Tuning a nanobody against a Halarcobacter protein

The nanobody in this design covers a face of beta strands on its target, along with the side of a helix and the tail of the chain. The target is a Regulator of ribonuclease activity B domain-containing protein from Halarcobacter, possibly just one domain of it. All structures and binding effects here are computed, and none has been measured.

Target sequence: MEKNIKKFFNETAKENNLNLNNKLSWGFYFSHKQSDNLQEAKNLLDPNRYSSSEIIFENKTYYLCVEEISVHNVDSLYNRCKEFQTLAEKLHINSFDGFDVEEIAVS

Starting nanobody: QVQLQESGGGLVQPGGSLRLSCAASGSDFSDYDMGWYRQPPGKQREWVATIKFYGTTKYADSVKGRFAISRDNAKNTVYLQMNDLKPEDTAVYYCNARYYSSYSWGQGTQVTVSS

This is the structural model for those sequences.
């Protein structure tokens, strides 16, 4: 079980008044030295699950930034992160960097 | 670890404008998502706006078209331009820095919109 995910649900959400029963904007991030492997990952994403996916270049690094507007719990977030970690390994992407979350407009 | 200090709050009449600033100290400001939250009197803190480390902005529906978030990475500063202020915008405004699931908060600046 990923300790950081449990800490997020048990501590960080409370500290920041996040209502985990609401839909939130979950961000997932890949970083790579080139855009090609990130574009391949982007092409494999389920088009019905993710509200956006963008490849950006910042600080000499390419990022694939994936947004999912949904409700997660510890298990579902862990499974999503594992899915992305596996995708990064399969496509030889330098790193799956992790997740963030933010509120969305009116929930 | 980043430290945040807000400024620019005050008393303003309805329809007026204010510009909030948030100075960051510490490392790696350009890697952080920056945001503004507010806590109205007697209510829980609520999200206002976010600017991602790569520049994309997002806004709460209640402030869209009136507020603009921006950042200056050279000055380690994030701004909130607040226009057409309404009494319901009265709150303590907090600057926030986020690196993945790690949050840092400022101490807040009071904005009061009253006749």
């Amino acid at each position: 079980m990923e300790k950081n995910i449990k800490k997020f649900f048990n501590e960080t959400a409370k500290e920041n008044n996040l209502n985990l029963n609401n839909k939130l904007s979950w961000g997932f991030y890949f970083s790579h030295k080139q855009s090609d492997n990130l574009q391949e990952a982007k092409n494999l994403l389920d088009p019905n699950r993710y509200s956006s996916s963008e490849i950006i270049f910042e600080n000499k690094t390419y990022y694939l930034c994936v947004e999912e507007i949904s409700v997660h719990n510890v298990d579902s977030l862990y499974n999503r992160c594992k899915e992305f970690q596996t995708l990064a390994e399969k496509l030889h992407i330098n790193s799956f960097d992790g997740f963030d979350v933010e509120e969305i407009a009116v929930s | 670890q980043v430290q945040l200090q807000e400024s620019g709050g005050g008393l303003v009449q309805p329809g007026g404008s204010l510009r909030l600033s948030c100075a960051a100290s510490g490392s790696d400001f350009s890697d952080y998502d920056m945001g503004w939250y507010r806590q109205p009197p007697g209510k829980q803190r609520e999200w206002v706006a976010t600017i991602k480390f790569y520049g994309t902005t997002k806004y709460a529906d209640s402030v869209k078209g009136r507020f603009a978030i921006s950042r200056d990475n050279a000055k380690n500063t994030v701004y909130l331009q607040m226009n057409d202020l309404k009494p319901e915008d009265t709150a303590v405004y907090y600057c926030n820095a986020r690196y993945y699931s790690s949050y840092s908060w400022g101490q807040g600046t009071q904005v009061t919109v009253s006749s």

Numbering runs sequentially along each chain, without an antibody scheme. Every mutation is in the nanobody, and each mutant is compared with the parent sequence, the best design up to that point.

Changing tyrosine 100 to asparagine in CDR3 is expected to hurt badly. The tyrosine rests against target Tyr29, Asp97 and Gly98, and the mutant cannot be placed reliably. A small amide probably cannot replace the broad ring.

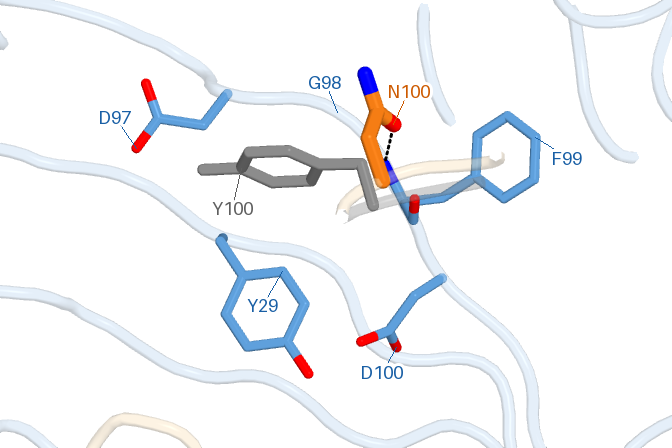
Tyrosine 100 to asparagine near target Tyr29, Asp97 and Gly98, with the old side chain gray, the new one orange and target residues blue. Each close-up shows one of several predicted models, with close polar atoms joined by dashes; the text counts only contacts that most of the models share.

With arginine 98 to asparagine and tyrosine 103 to lysine, both in CDR3, the modelled interface deteriorates sharply. In the parent, the arginine forms salt bridges with target Asp100 and Glu102, while the tyrosine lies on helix residues Thr12 and Asn16. No trustworthy pose emerges, and either loss could be responsible.

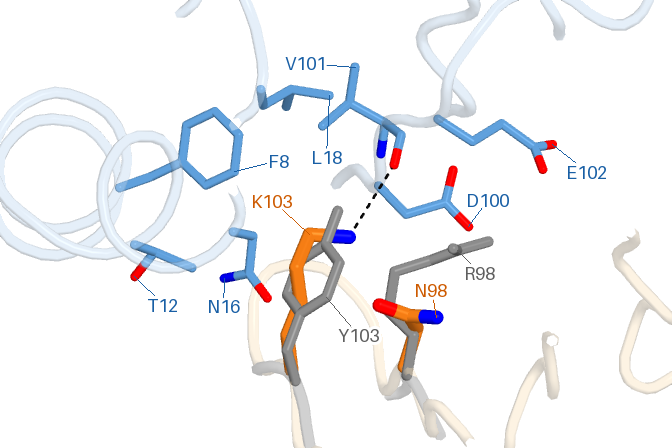
Arginine 98 to asparagine and tyrosine 103 to lysine, with target Thr12, Asn16, Asp100 and Glu102.

Swapping lysine 58 to arginine in CDR2 leaves predicted binding about level. The lysine pairs with target Glu67 and Glu102, the arginine only with Glu67. Either positive side chain seems to serve.

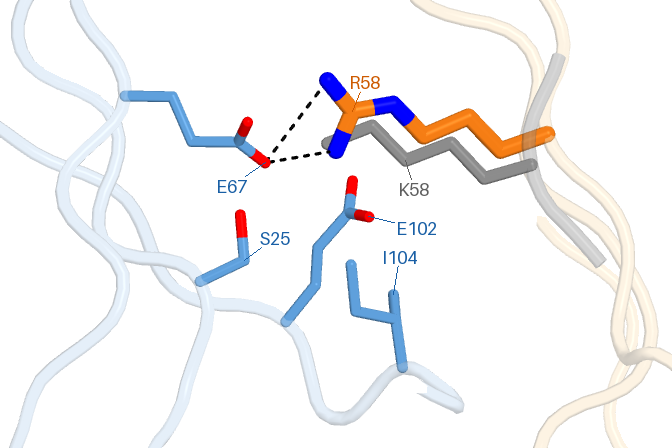
Lysine 58 to arginine beside target Glu67 and Glu102.

A mutant combining lysine 52 to asparagine, tyrosine 54 to phenylalanine and tyrosine 103 to histidine is predicted to bind far worse. In CDR2, the parent's Lys52 hydrogen-bonds to target Tyr29 and pairs with Asp100 and Glu102, while its Tyr54 covers target Ile56 and Cys65. The helix contact in CDR3 is altered too, and with no dependable pose the effects cannot be separated.

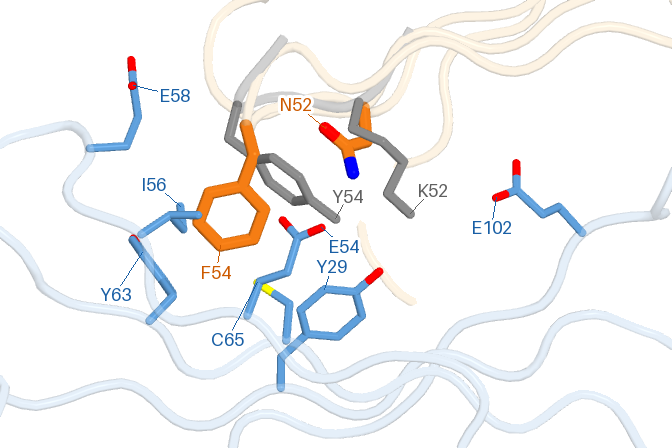
Tyrosine 54 to phenylalanine and lysine 52 to asparagine, overlaid on the earlier pose, with target Tyr29, Ile56, Cys65 and Glu102.

Together, aspartate 33 to leucine, lysine 58 to arginine and serine 101 to phenylalanine improve the modelled interface greatly. The old CDR1 aspartate sits close to target Asp100, a likely repulsion, whereas leucine nestles against Asp100 and Glu102 without a charge. The new arginine keeps both of the lysine's salt bridges and leans on target Ile104. In CDR3, phenylalanine extends the serine's contacts with target Phe8 and Phe99 to Asn4 and Ile5.

Elsewhere, the nanobody's Arg98 gives up its salt bridges to target Asp100 and Glu102 and bonds to the Val101 backbone. Charge relief is a plausible reason for the gain, though not tested alone. All three mutations enter the parent sequence.

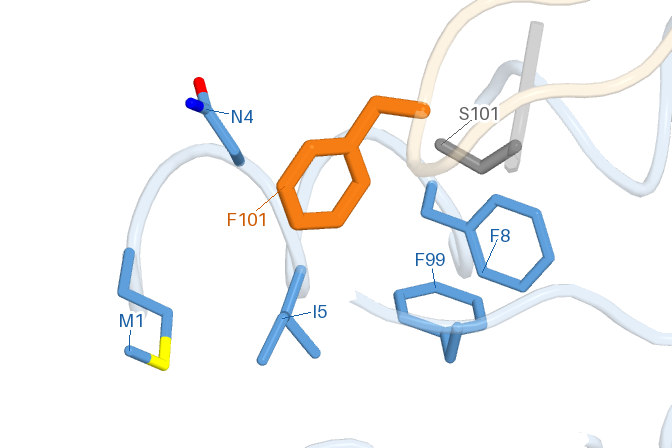
Serine 101 to phenylalanine among target Asn4, Ile5, Phe8 and Phe99.

Pairing tyrosine 54 to proline with tyrosine 100 to glutamate is far inferior by the score. Proline leaves target Ile56 and Cys65 for Glu58. Glutamate bonds to the backbone of target Phe99 but loses Gly98, and it brings negative charge to an acidic surface. The nanobody's framework Trp47 also slips off target Glu103 and Ile104.

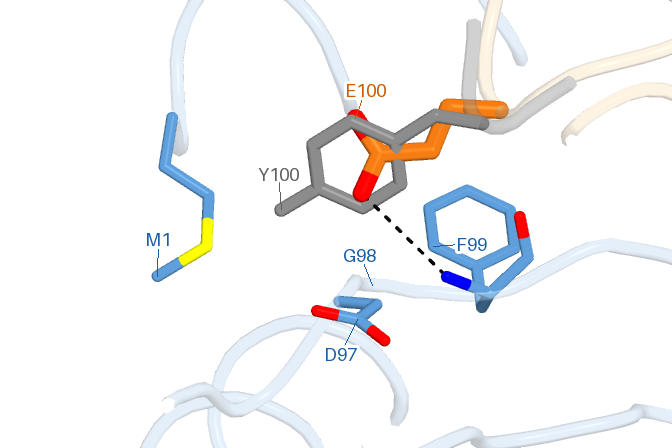
Tyrosine 100 to glutamate near target Asp97, Gly98 and Phe99.

Taking tyrosine 54 to histidine alone is expected to hurt. Histidine still touches target Ile56 but no longer Cys65, suggesting that the smaller, more polar ring covers this hydrophobic patch less well.

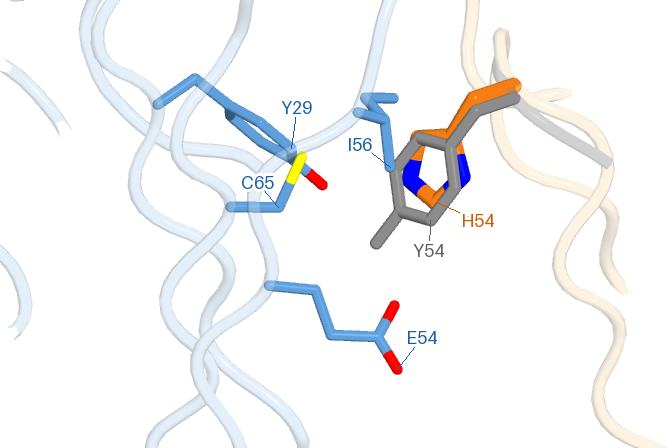
Tyrosine 54 to histidine beside target Ile56 and Cys65.

The mutant with threonine 56 to lysine in CDR2 is predicted to bind better. Threonine has no lasting partner, while lysine hydrogen-bonds to target Ser52 and forms salt bridges with Glu54 and Glu67. Its length and charge appear to suit these acids, and it joins the parent sequence.

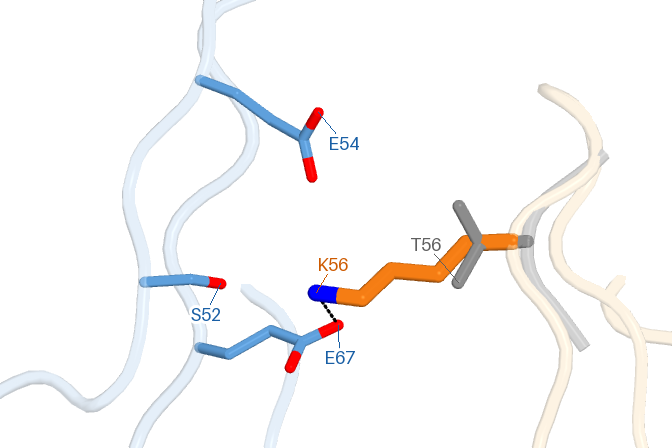
Threonine 56 to lysine with target Ser52, Glu54 and Glu67.

Changing aspartate 31 to isoleucine in CDR1 makes little difference to predicted binding. Both side chains only graze target Asn59 and Tyr63, so the parent keeps its aspartate.

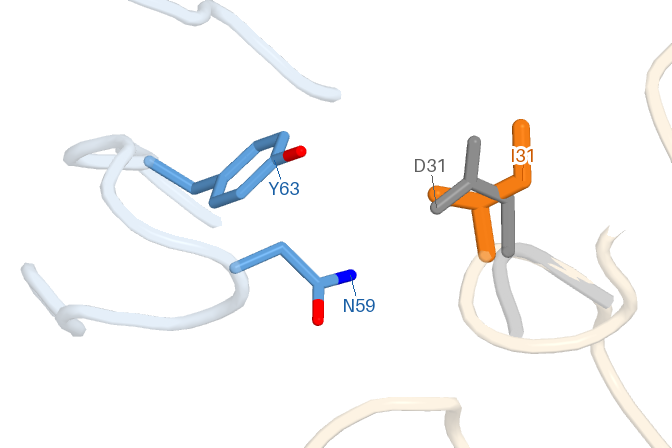
Aspartate 31 to isoleucine near target Asn59 and Tyr63.

Tyrosine 54 to arginine is expected to hurt severely. The ring that covers target Ile56 and Cys65 is gone, and the nanobody finds no convincing position. Even with acids nearby, a flexible, charged side chain seems a poor match for this patch.

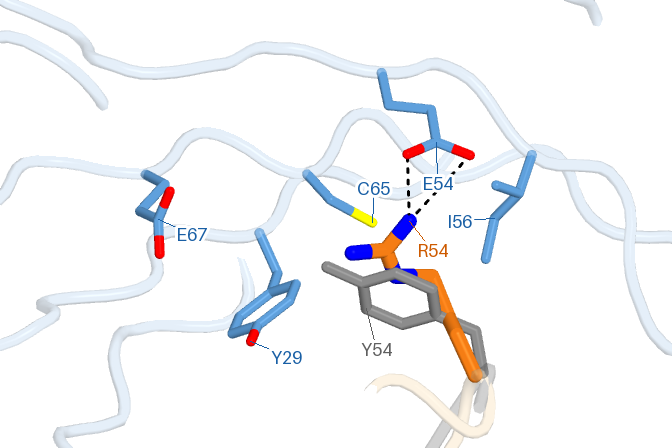
Tyrosine 54 to arginine with target Glu54, Ile56, Cys65 and Glu67.

The modelled interface deteriorates with arginine 98 to lysine plus tyrosine 100 to leucine. In this parent, the arginine bonds to the target's Val101 backbone and pairs with Glu103, but lysine merely brushes Val101. Leucine hardly reaches target Asp97 and Phe99, where tyrosine fits closely. Retaining charge and hydrophobicity is apparently not enough for this pair.

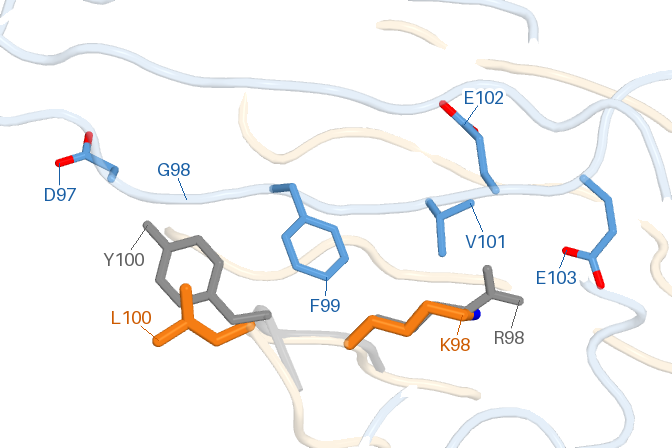
Arginine 98 to lysine and tyrosine 100 to leucine along target Asp97, Phe99, Val101 and Glu103.

Mutating lysine 56 to tyrosine is inferior by the score. The links to target Ser52, Glu54 and Glu67 vanish, with nothing steady in their place. Like threonine, tyrosine is neutral, which supports the idea that charge matters here.

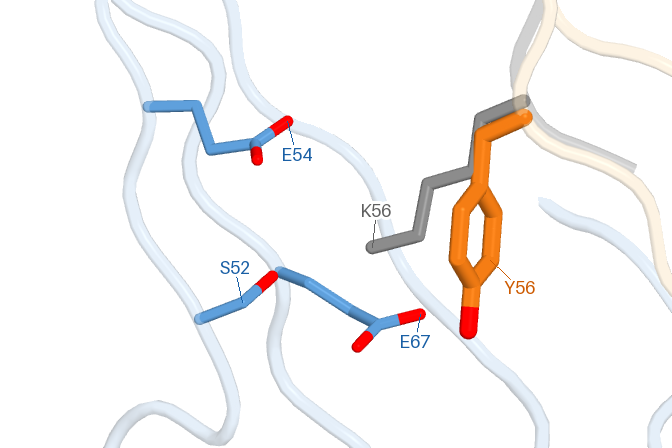
Lysine 56 to tyrosine beside target Ser52, Glu54 and Glu67.

Combining threonine 50 to arginine, tyrosine 54 to tryptophan and arginine 98 to tyrosine is predicted to bind much worse. The new CDR2 arginine turns a hydrogen bond with target Glu102 into a salt bridge, and tryptophan adds target Tyr29 to the usual Ile56 and Cys65. However, the new tyrosine trades bonds with target Val101 and Glu103 for contact with Phe8 and Asp100, and the nanobody's Lys56 loses target Ser52 and Glu67. Those losses may outweigh the gains.

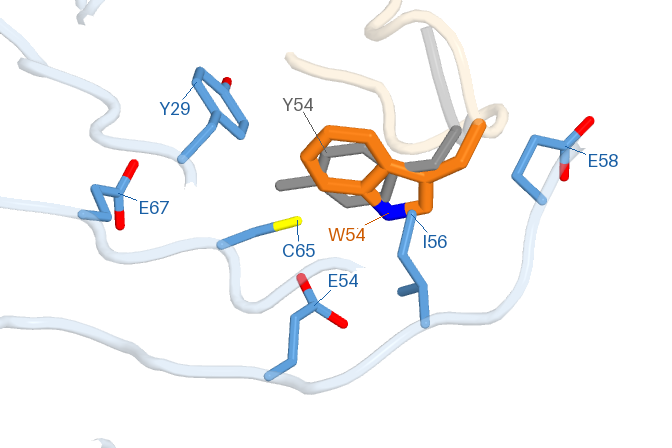
Tyrosine 54 to tryptophan among target Tyr29, Ile56 and Cys65.

Lysine 52 to asparagine, arginine 58 to histidine and tyrosine 59 to leucine, all in CDR2, are expected to hurt greatly. The parent's tyrosine only skims target Ala105, but its lysine and arginine together engage target Glu67, Asp100 and Glu102. Losing their charges could explain why the mutant's placement is uncertain.

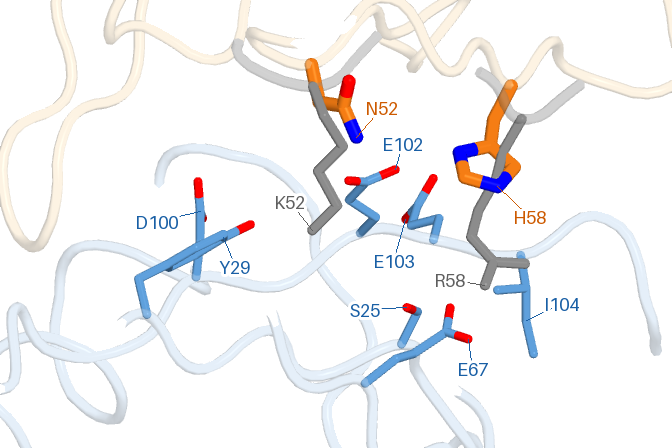
Lysine 52 to asparagine and arginine 58 to histidine near target Glu67, Asp100 and Glu102.

A mutant carrying phenylalanine 53 to tryptophan, tyrosine 54 to asparagine and arginine 58 to lysine is far inferior by the score. It yields no reliable pose. The parent's neighboring CDR2 rings span target Tyr29, Ile56, Glu58, Tyr63 and Cys65. Since lysine and arginine earlier proved comparable beside target Glu67, the ring changes are the likelier cause.

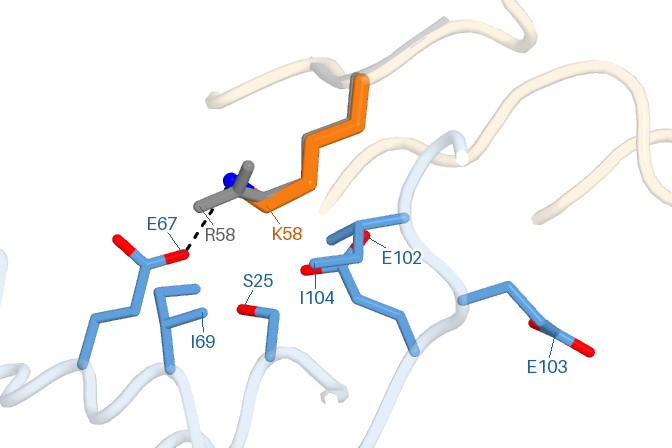
Arginine 58 to lysine with target Glu67, Glu102 and Ile104.

With tyrosine 59 to tryptophan, the modelled interface is essentially unchanged. Either ring makes only glancing contact with target Ala105, and the tyrosine stays.

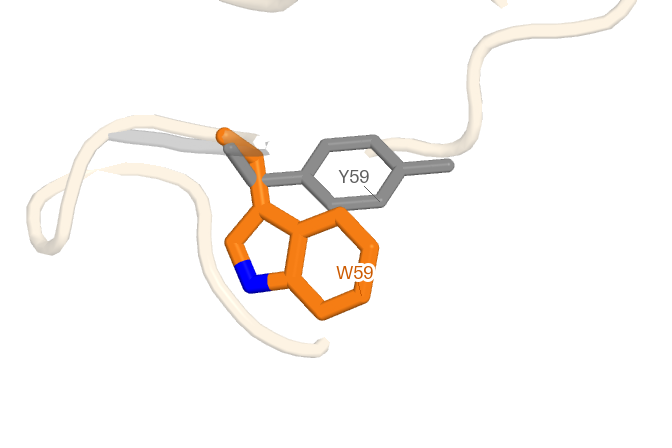
Tyrosine 59 to tryptophan, with no target residue close enough to draw.

Making aspartate 31 to isoleucine together with phenylalanine 101 to serine is expected to help. Isoleucine now settles against target Tyr63, which the aspartate only grazes. The restored serine releases target Asn4 and Ile5 but keeps Phe8 and Phe99, and the nanobody's Phe53 and Tyr100 gain target Cys65 and Tyr29, respectively. Isoleucine alone made little difference, so a smaller CDR3 side chain may let the loops reseat, though serine is not tested separately. Both mutations are kept.

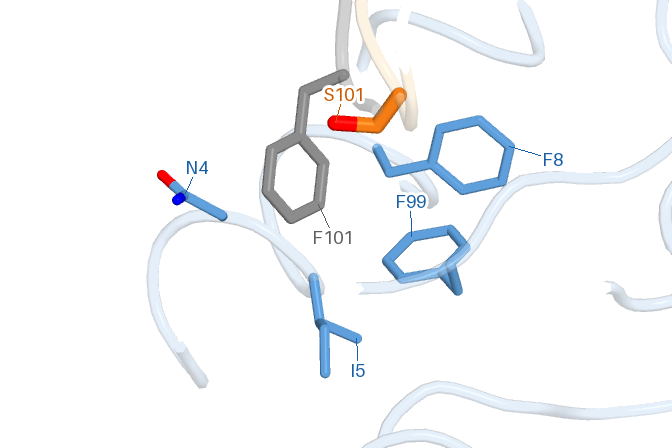
Phenylalanine 101 to serine beside target Asn4, Ile5, Phe8 and Phe99.

On its own, arginine 98 to asparagine is predicted to bind worse. The short, neutral side chain loses the bond to the target's Val101 backbone and the salt bridge to Glu103, and the nanobody's framework Tyr37 also lets go of that glutamate. Arginine's reach and charged tip probably both contribute.

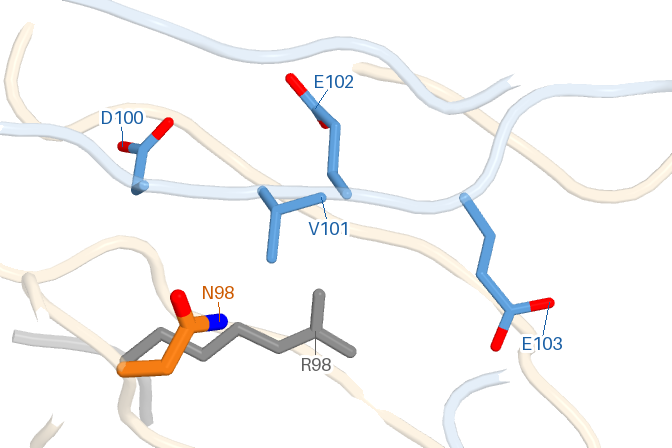
Arginine 98 to asparagine near target Asp100, Val101 and Glu103.

The best design overall carries aspartate 31 to isoleucine, aspartate 33 to leucine, threonine 56 to lysine and lysine 58 to arginine. It is predicted to bind far better than the start, with a confidently modelled interface.

Final nanobody: QVQLQESGGGLVQPGGSLRLSCAASGSDFSIYLMGWYRQPPGKQREWVATIKFYGKTRYADSVKGRFAISRDNAKNTVYLQMNDLKPEDTAVYYCNARYYSSYSWGQGTQVTVSS

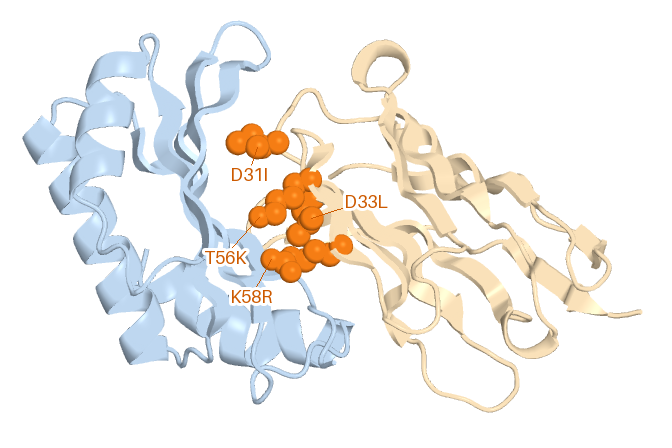
The final complex, with the target pale blue, the nanobody pale orange and side chains that differ from the start as orange spheres.

Against this target, the predictions favor positive side chains facing the acids. Nanobody Lys52 meets target Asp100 and Glu102, Lys56 meets Glu67, Arg58 meets Glu67 and Glu102, and Arg98 meets Glu103 and the Val101 backbone. Single mutations support Lys56 and Arg98 most directly, while position 58 appears to accept lysine too.

They also favor tyrosine at nanobody position 54, over target Ile56 and Cys65, and at position 100, over target Tyr29 and the stretch from Asp97 to Phe99. The nanobody's Phe53 and Tyr103 add aromatic contact with the strands and helix, though they are changed only in combinations. Its position 101 needs nothing larger than serine, and position 59 contributes little contact. The models suggest avoiding an acid at nanobody position 33, neutral replacements for the charges at 56 and 98, and small or charged substitutes for the tyrosines at 54 and 100.